Mutations in a minibinder against the nucleoid protein Hbs

The target was Hbs from Alphaproteobacteria, a nucleoid protein of the kind that helps organize bacterial DNA. The site was a largely hydrophobic surface formed by its N-terminal helices, several strands and a short helix near the C-terminal end of the sequence used.

Target sequence: MNKDELIERVAVRSYLTRAEAFRAVEAVFATIGDAAIRGEAVSINRFGIFSVKSCSAREGRNPRTGERILICPTRKLVFRASRAMKDLLLGEERSDPIELDPR

Starting minibinder: SLSPSDQRRLALAQEMAEILNAFIEFLQDSLEAYEARAAAYEEKKRAGGGKLSPADQAEFDATRNMVSITRGMIKSFREFLQWVQDLIAELQ

Predicted structure:
């Protein structure tokens, strides 16, 4: 499945036009990105967690000029699939497929 | 030969891999746009004697953060995709 197929499936399932579905998917990732800029994690139950990692300021060089510069701290975003998602794919969620323990 | 349980796991894993590929493609397009914008600010800074206006510097820093954030998402999704693909290979 490619990007275009994803958008089409979202449109059909949500009763949206293709353009509306594209904007909805775009908004999801933009919202996660905006939260990451603010240092905020985003948890999507049964799917995964987008966690923020800040990189400390460090000394570097301008790649064009070779000048010594202070590299400003940046934010990194790391996605981790939830235990529930991994258990589902491993076949370990037989008894309670819809009820996830908050563990 | 696959049990019915393993057939369900294979189908779910294949669908997850397809979704992750679509997410990565979407994010790669976004990353290319952010990288192009950052490169434009690097050139503007070089052309201006190694300086940007305070407004341009703030926008450059924000763009670099979005590049870093988007790269992290792509890397993490690729790692999860690899885990899913290894599972698919084991089930086949």

The binder laid two helices across this site. Helix 1 ran from the target's Leu88 and Leu90 past its N terminus to Phe29, while helix 2 stretched from the target's Ile37 along the strands to Leu89. Every structure and every verdict on binding here came from computation rather than experiment. Each mutant was compared with the template, meaning the best design up to that point.

The first mutant changed glutamate 43 to glutamine, at a helix 1 position with no lasting contact with the target. Predicted binding was essentially unchanged. The glutamine did not engage the target either, so the charge here probably mattered little. The starting design remained the template.

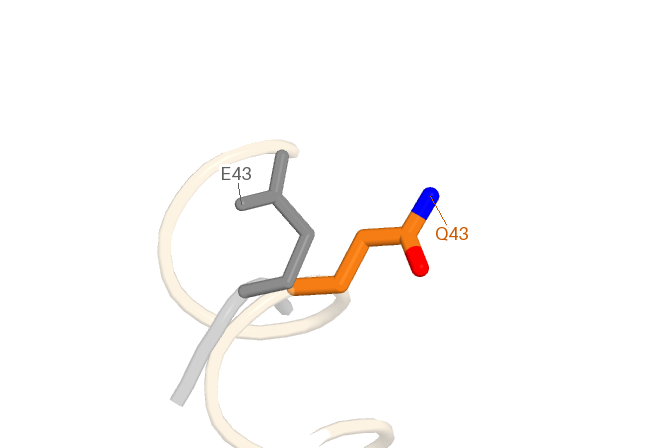
Glutamate 43 to glutamine, with the old binder laid onto the new pose, the old side chain gray and the new one orange; target residues, blue in close-ups, are too distant to appear here. The close-ups each come from a single predicted structure, whose polar contacts are dashed; the description keeps to bonds found in a majority of the models.

The next mutant combined methionine 73 to glutamine with phenylalanine 80 to leucine, both in helix 2. Met73 had rested on the target's Phe50 and Leu77, sharing a backbone hydrogen bond with the latter, and Phe80 had touched the target's Ala81 and Leu89. Predicted binding was far weaker, and the pair was dropped. No reliable complex emerged. A polar amide would plausibly suit that greasy patch poorly, but the smaller leucine could also have been responsible.

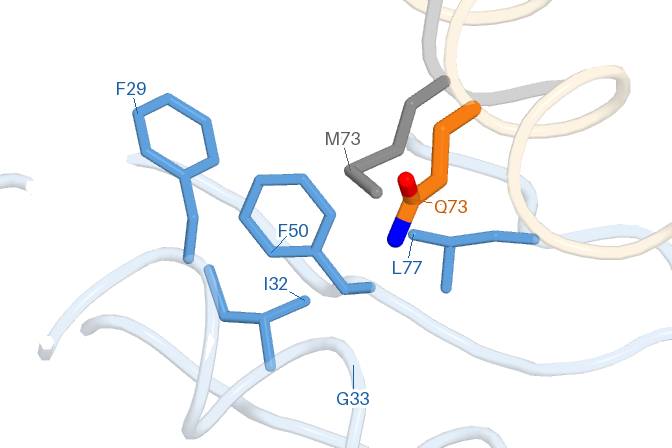
Methionine 73 to glutamine, with target Phe29, Ile32, Gly33, Phe50 and Leu77.

Leucine 27 to tryptophan altered a helix 1 residue that lay against the target's Phe29. The mutation was computed to be highly unfavorable and was not kept. The binder could no longer be placed with confidence, perhaps because the indole needed more room than the leucine had occupied.

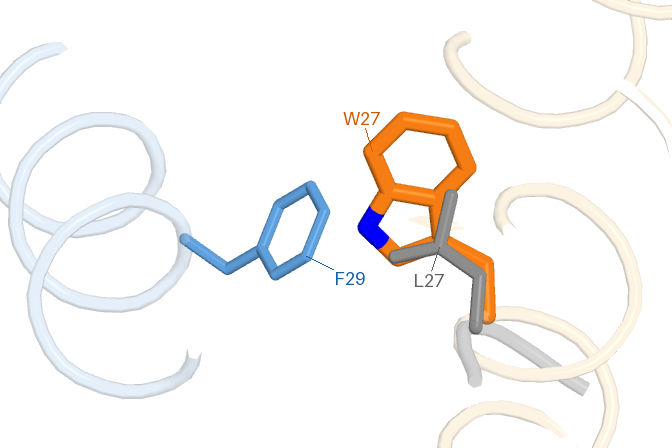
Leucine 27 to tryptophan, beside target Phe29.

Serine 5 to arginine and alanine 22 to glycine came together in helix 1. Ser5 had no steady partner, while Ala22 touched the target's Asn2 and Leu6. Predicted binding was stronger, and this mutant became the template. Arg5 lay against the target's Gly91 and hydrogen-bonded to its backbone, and Gly22 formed a backbone-to-backbone hydrogen bond with the target's Met1. Glycine usually costs a helix some stability, but losing the methyl group may have let the main chains approach more closely. This mutant alone could not apportion the gain.

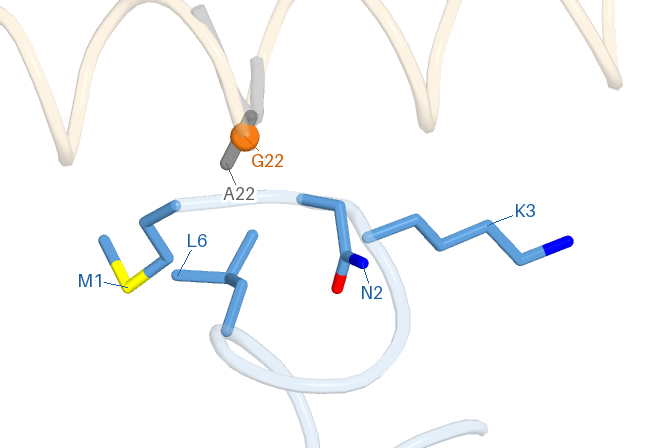
Alanine 22 to glycine, with target Met1, Asn2, Lys3 and Leu6.

Phenylalanine 26 to isoleucine was paired with asparagine 65 to glutamine. In helix 1, Phe26 had spread across the target's Lys3, Ile7, Phe22, Val25, Glu26 and Phe29; in helix 2, Asn65 had touched the target's Ile37. The pair was computed to be about neutral, so the template stood. Ile26 reached only the target's Lys3 and Phe29, while Gln65 stayed on Ile37 and was joined there by the binder's Met66. The contacts did not readily explain why so much lost packing cost so little.

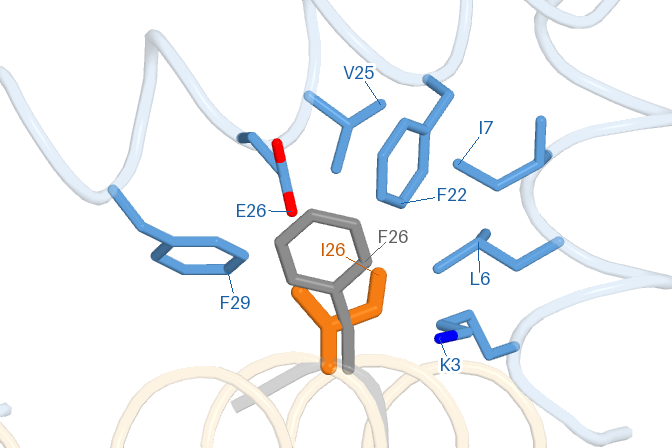
Phenylalanine 26 to isoleucine, with target residues including Lys3, Phe22, Val25 and Phe29.

Isoleucine 69 to leucine reshaped a helix 2 side chain nestled among the target's Gly33, Ala36, Ile37 and Leu77. It was predicted to diminish binding sharply, and isoleucine was retained. Leu69 still met Ala36 and Leu77 but lost Gly33 and Ile37, and some helix 1 contacts shifted too. As the two residues are isomers, shape was the likely cause: isoleucine branches next to the backbone and apparently fitted the target helix better.

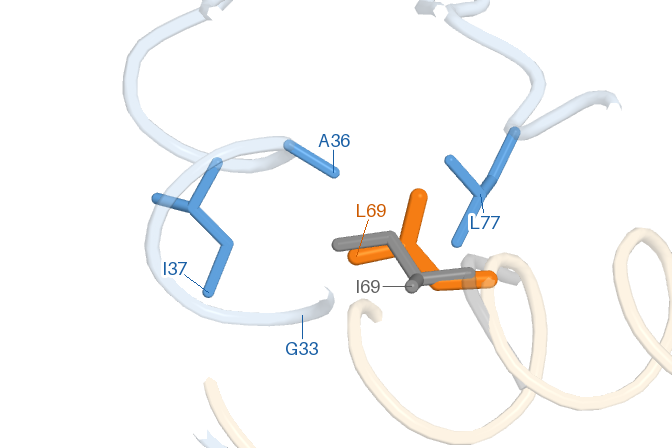
Isoleucine 69 to leucine, among target Gly33, Ala36, Ile37 and Leu77.

Methionine 73 to isoleucine and phenylalanine 80 to isoleucine followed as a pair. The methionine had covered the target's Phe50 and Leu77, and the phenylalanine its Ala81 and Leu89. The combination was computed to be strongly unfavorable and was set aside. There was no dependable pose to inspect. Isoleucine is hydrophobic, so greasiness alone seemed insufficient at one or both positions, where reach or shape may also have counted.

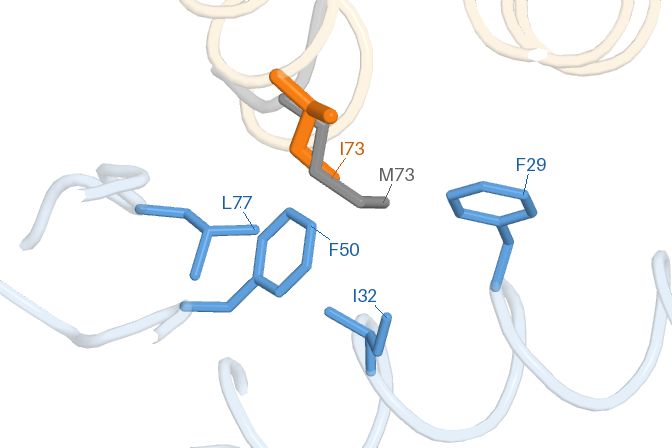
Methionine 73 to isoleucine, with target Phe29, Ile32, Phe50 and Leu77.

Glycine 22 to tyrosine replaced the residue whose backbone was hydrogen-bonded to the target's Met1. Predicted binding was much weaker, so glycine stayed. The mutant had no convincing docked arrangement, and a large ring probably could not fit where helix 1 passed so near the target's N terminus.

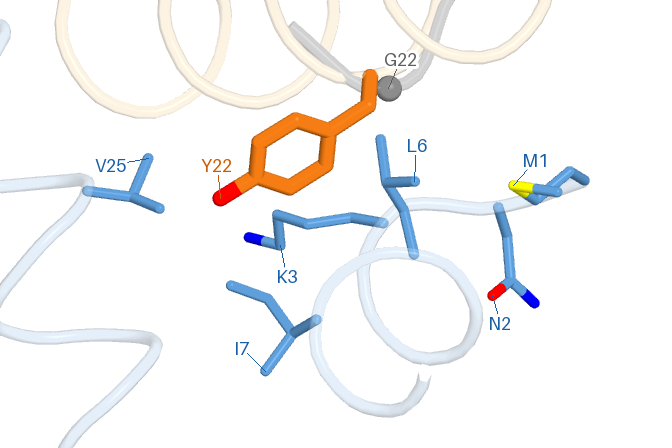
Glycine 22 to tyrosine, with target Met1, Asn2, Lys3, Leu6, Ile7 and Val25.

Phenylalanine 77 to serine changed a helix 2 residue that sat against the target's Phe29, Phe50 and Phe79. This was predicted to diminish binding greatly and was not carried forward. The complex could not be modelled with confidence. A small hydroxyl side chain would presumably have left the target's aromatic cluster poorly covered.

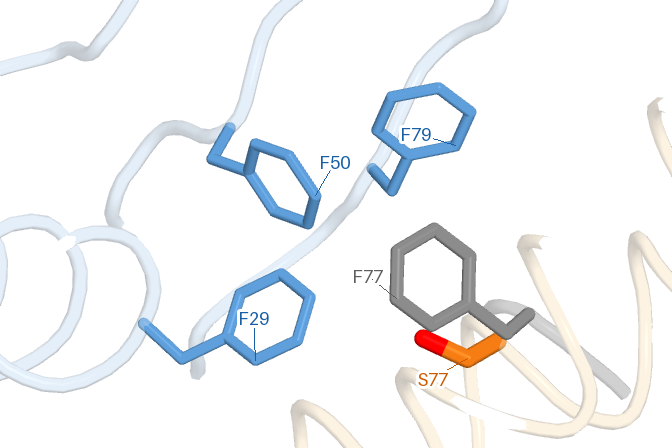
Phenylalanine 77 to serine, facing target Phe29, Phe50 and Phe79.

Phenylalanine 77 to tryptophan then exchanged the same ring, in the same cluster of target phenylalanines, for another aromatic. The mutation was computed to be very unfavorable, leaving the template as it was. Again no trustworthy pose resulted. Together with the serine, this suggested a pocket sized for phenylalanine, which a small polar residue underfilled and an indole crowded.

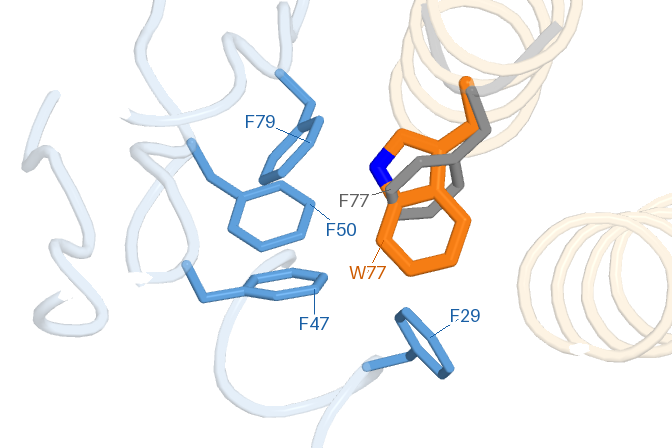
Phenylalanine 77 to tryptophan, facing target Phe29, Phe47, Phe50 and Phe79.

Serine 30 to methionine affected a helix 1 residue that made no consistent contact with the target. It was predicted to boost binding and entered the template. Met30 reached the target's Glu26 and Phe29, while the binder's Phe77 gave up its own contact with Phe29. The binder's Asp29 and Met66 also gained packing against the target's Lys3 and Ile37, respectively. The long, flexible side chain probably buried surface that serine had been too short to cover.

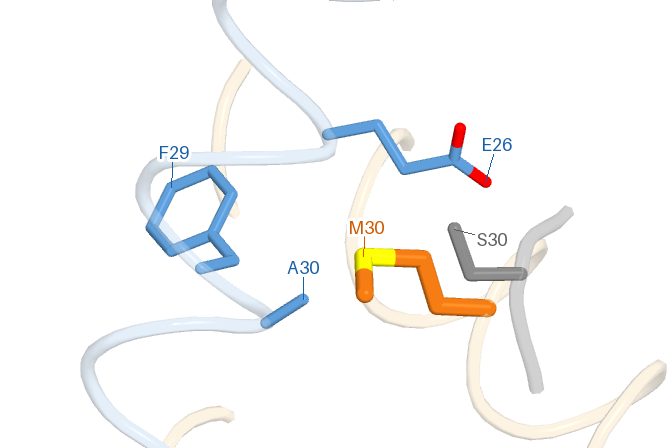
Serine 30 to methionine, with target Glu26, Phe29 and Ala30.

Aspartate 29 to glutamine was combined with phenylalanine 80 to alanine. Asp29, in helix 1, had formed a salt bridge with the target's Lys3, and Phe80 now lay on the target's Phe79, Ala81 and Leu89. Predicted binding was far weaker, and neither mutation was kept. The binder's position became uncertain. Removing the ring could have opened a hydrophobic cavity, although that effect could not be separated from the change at position 29.

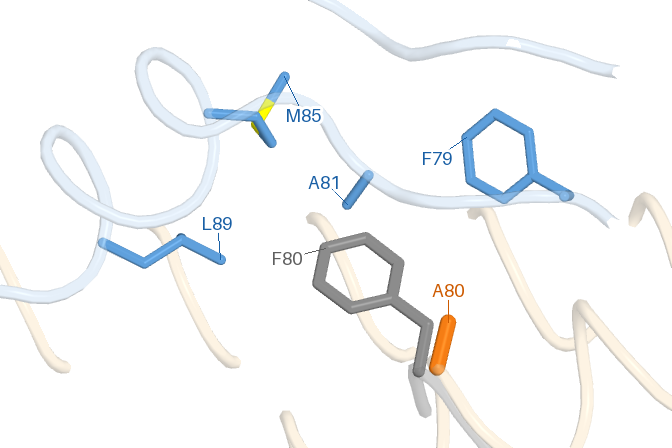
Phenylalanine 80 to alanine, with target Phe79, Ala81, Met85 and Leu89.

Arginine 5 to asparagine changed the residue that hydrogen-bonded to the backbone of the target's Gly91. Predicted binding held about level, and arginine stayed in the template. Asn5 only grazed the target's Gly91 and Arg94. The arginine's hydrogen bond therefore seemed dispensable, which pointed indirectly to Gly22 as the source of the earlier joint gain.

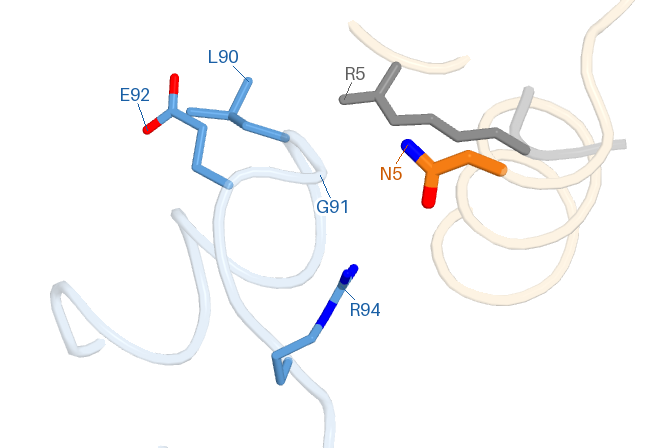
Arginine 5 to asparagine, near target Leu90, Gly91, Glu92 and Arg94.

Methionine 30 to alanine revisited the side chain lying across the target's Glu26 and Phe29. It was computed to be strongly unfavorable, so methionine remained. Ala30 had no steady hold on the target, and the binder's Asp29 lost its packing against the target's Lys3. The binder's Phe77 returned to the target's Phe29, evidently without compensating. Like serine, alanine was probably too short to bridge the gap.

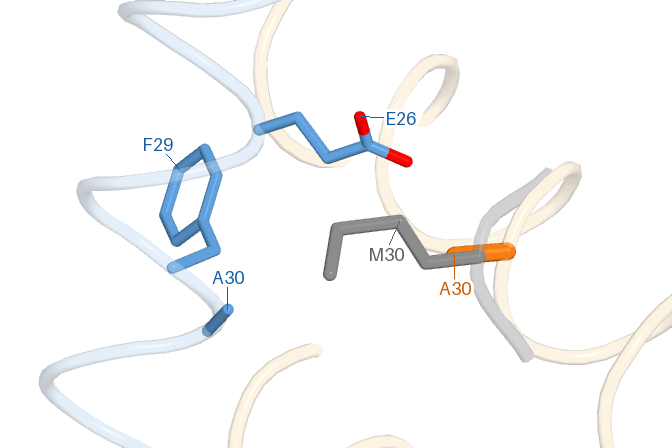
Methionine 30 to alanine, with target Glu26, Phe29 and Ala30.

Glycine 22 to valine returned to the position whose backbone paired with the target's Met1. It was predicted to diminish binding severely and was discarded. Val22 touched the target's Asn2, Lys3 and Leu6, but its backbone hydrogen bond was gone. The binder's Glu18 gained a hydrogen bond to Met1 while losing a salt bridge to the target's Arg9, and the binder's Phe23 and Glu25 came away from Leu6 and Asn2. Valine seemed to act as a wedge, making its own contacts at its neighbours' expense.

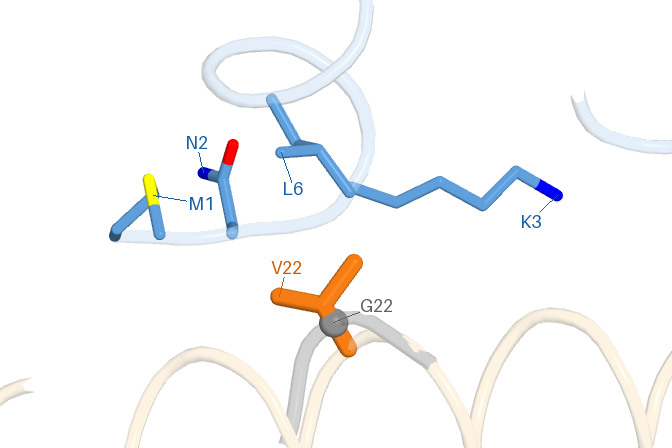
Glycine 22 to valine, with target Met1, Asn2, Lys3 and Leu6.

Glycine 22 to methionine came with isoleucine 69 to valine. Gly22 had bonded to the target's Met1, and Ile69 had met the target's Ala36, Ile37 and Leu77. Predicted binding was much weaker, and the template was unchanged. Met22 touched the target's Leu6 but lacked the backbone bond, and the binder's Glu18 and Phe23 again lost the target's Arg9 and Leu6. Val69 missed Ile37, as leucine had. Both changes echoed earlier losses, so either or both could have contributed.

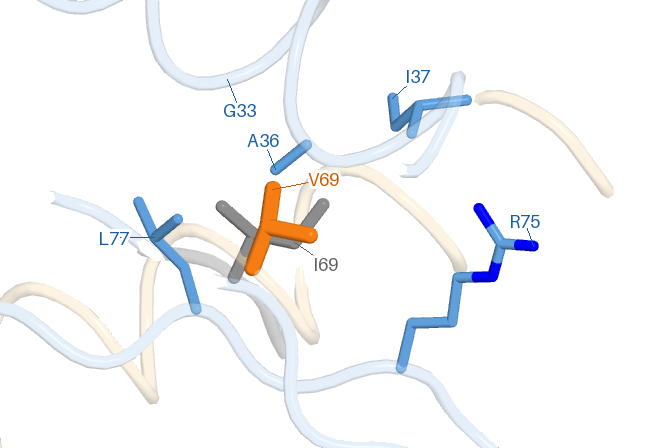
Isoleucine 69 to valine, among target Gly33, Ala36, Ile37, Arg75 and Leu77.

Alanine 62 to tyrosine altered a helix 2 residue that only brushed the target's Ile37. The mutation was computed to be favorable and joined the template. Tyr62 lay against Ile37 and hydrogen-bonded to the target's Asp34, and farther along, the binder's Phe80 picked up the target's Met85. Tyrosine probably suited this mixed edge of the site because it offered a ring to the aliphatic side chain and a hydroxyl to the acidic one.

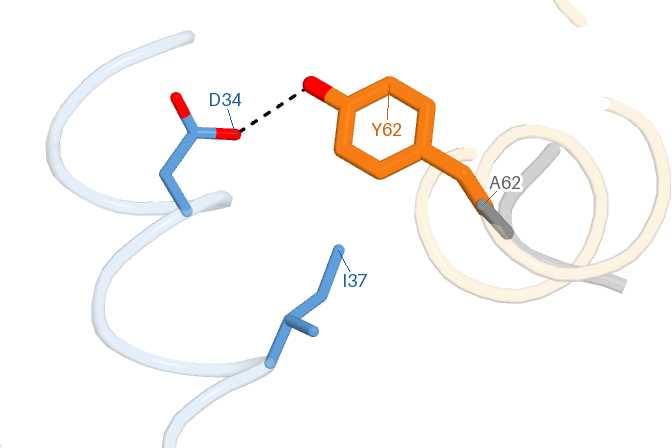
Alanine 62 to tyrosine, beside target Asp34 and Ile37.

Aspartate 29 to asparagine was paired with arginine 64 to lysine. Asp29 had both packed against the target's Lys3 and formed a salt bridge with it, whereas Arg64, in helix 2, had no regular target partner. Predicted binding was about the same, and the pair was not adopted. Asn29 kept the packing without the salt bridge, and Lys64 remained unengaged. The ion pair apparently added little, as is common when charges are exposed to water.

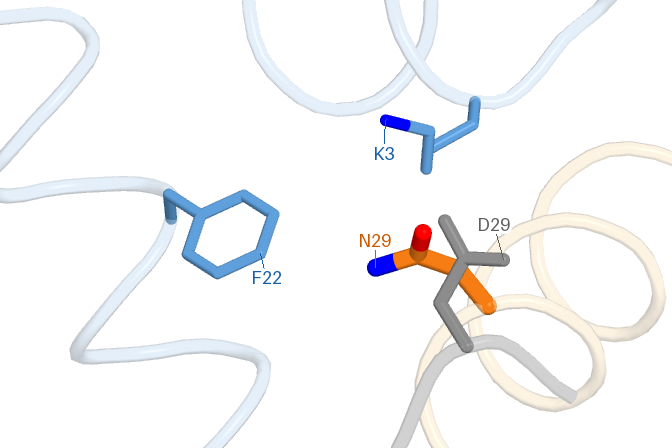
Aspartate 29 to asparagine, with target Lys3 and Phe22.

Tryptophan 83 to aspartate changed a residue late in helix 2 that rested on the target's Lys86, Leu89 and Leu90. Predicted binding was weaker, and tryptophan was kept. Asp83 made no persistent contact, even with the lysine. A short, charged side chain presumably could not replace the broad nonpolar face that the indole had presented to the leucines.

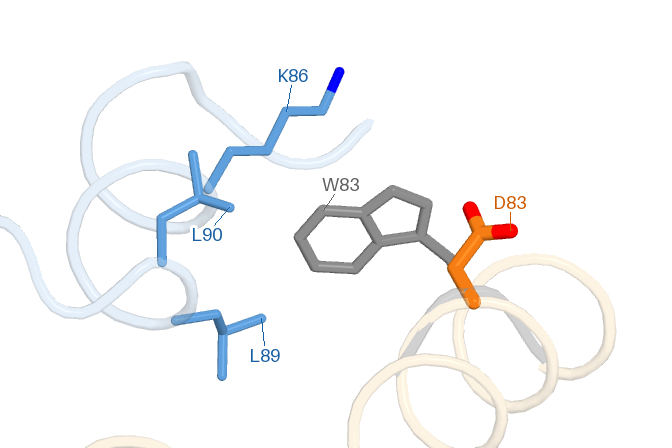
Tryptophan 83 to aspartate, with target Lys86, Leu89 and Leu90.

The best design of the series carried serine 5 to arginine, alanine 22 to glycine, serine 30 to methionine and alanine 62 to tyrosine. Its predicted binding was far stronger than that of the starting design, and its interface was modelled with confidence.

Final minibinder: SLSPRDQRRLALAQEMAEILNGFIEFLQDMLEAYEARAAAYEEKKRAGGGKLSPADQAEFDYTRNMVSITRGMIKSFREFLQWVQDLIAELQ

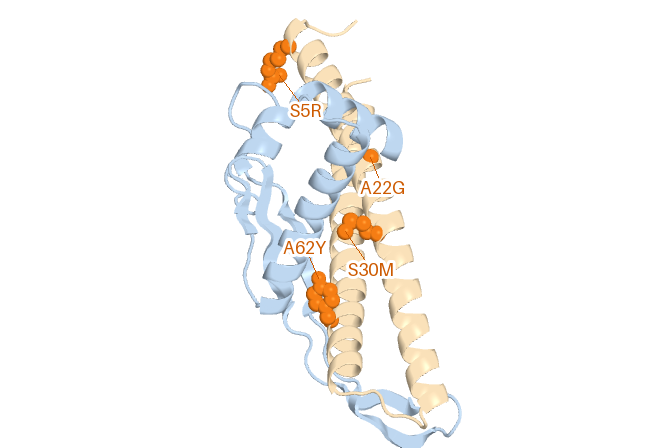
The whole final complex, with the target pale blue, the binder pale orange and the side chains that differ from the start shown as orange spheres.

Overall, the predictions favored a closely fitted hydrophobic face. On binder helix 2, that meant isoleucine at 69 against the target's Ile37, phenylalanine at 77 against its aromatic cluster, tryptophan at 83 over its C-terminal leucines, and tyrosine at 62 to engage its Asp34 and Ile37. The binder's Met73 and Phe80 also looked worth preserving, though they were only changed in double mutants. On helix 1, the predictions favored glycine at 22 beside the target's N terminus, with leucine at 27 and a long nonpolar methionine at 30 against the target's Phe29.

The predictions were largely indifferent to the loss of charge at binder positions 5 and 43, and they tolerated isoleucine at 26 and asparagine at 29 within double mutants. They disfavored branched or bulky residues at 22, tryptophan at 27 or 77, short side chains at 30, leucine at 69, and small polar or charged replacements for the rings at 77 and 83.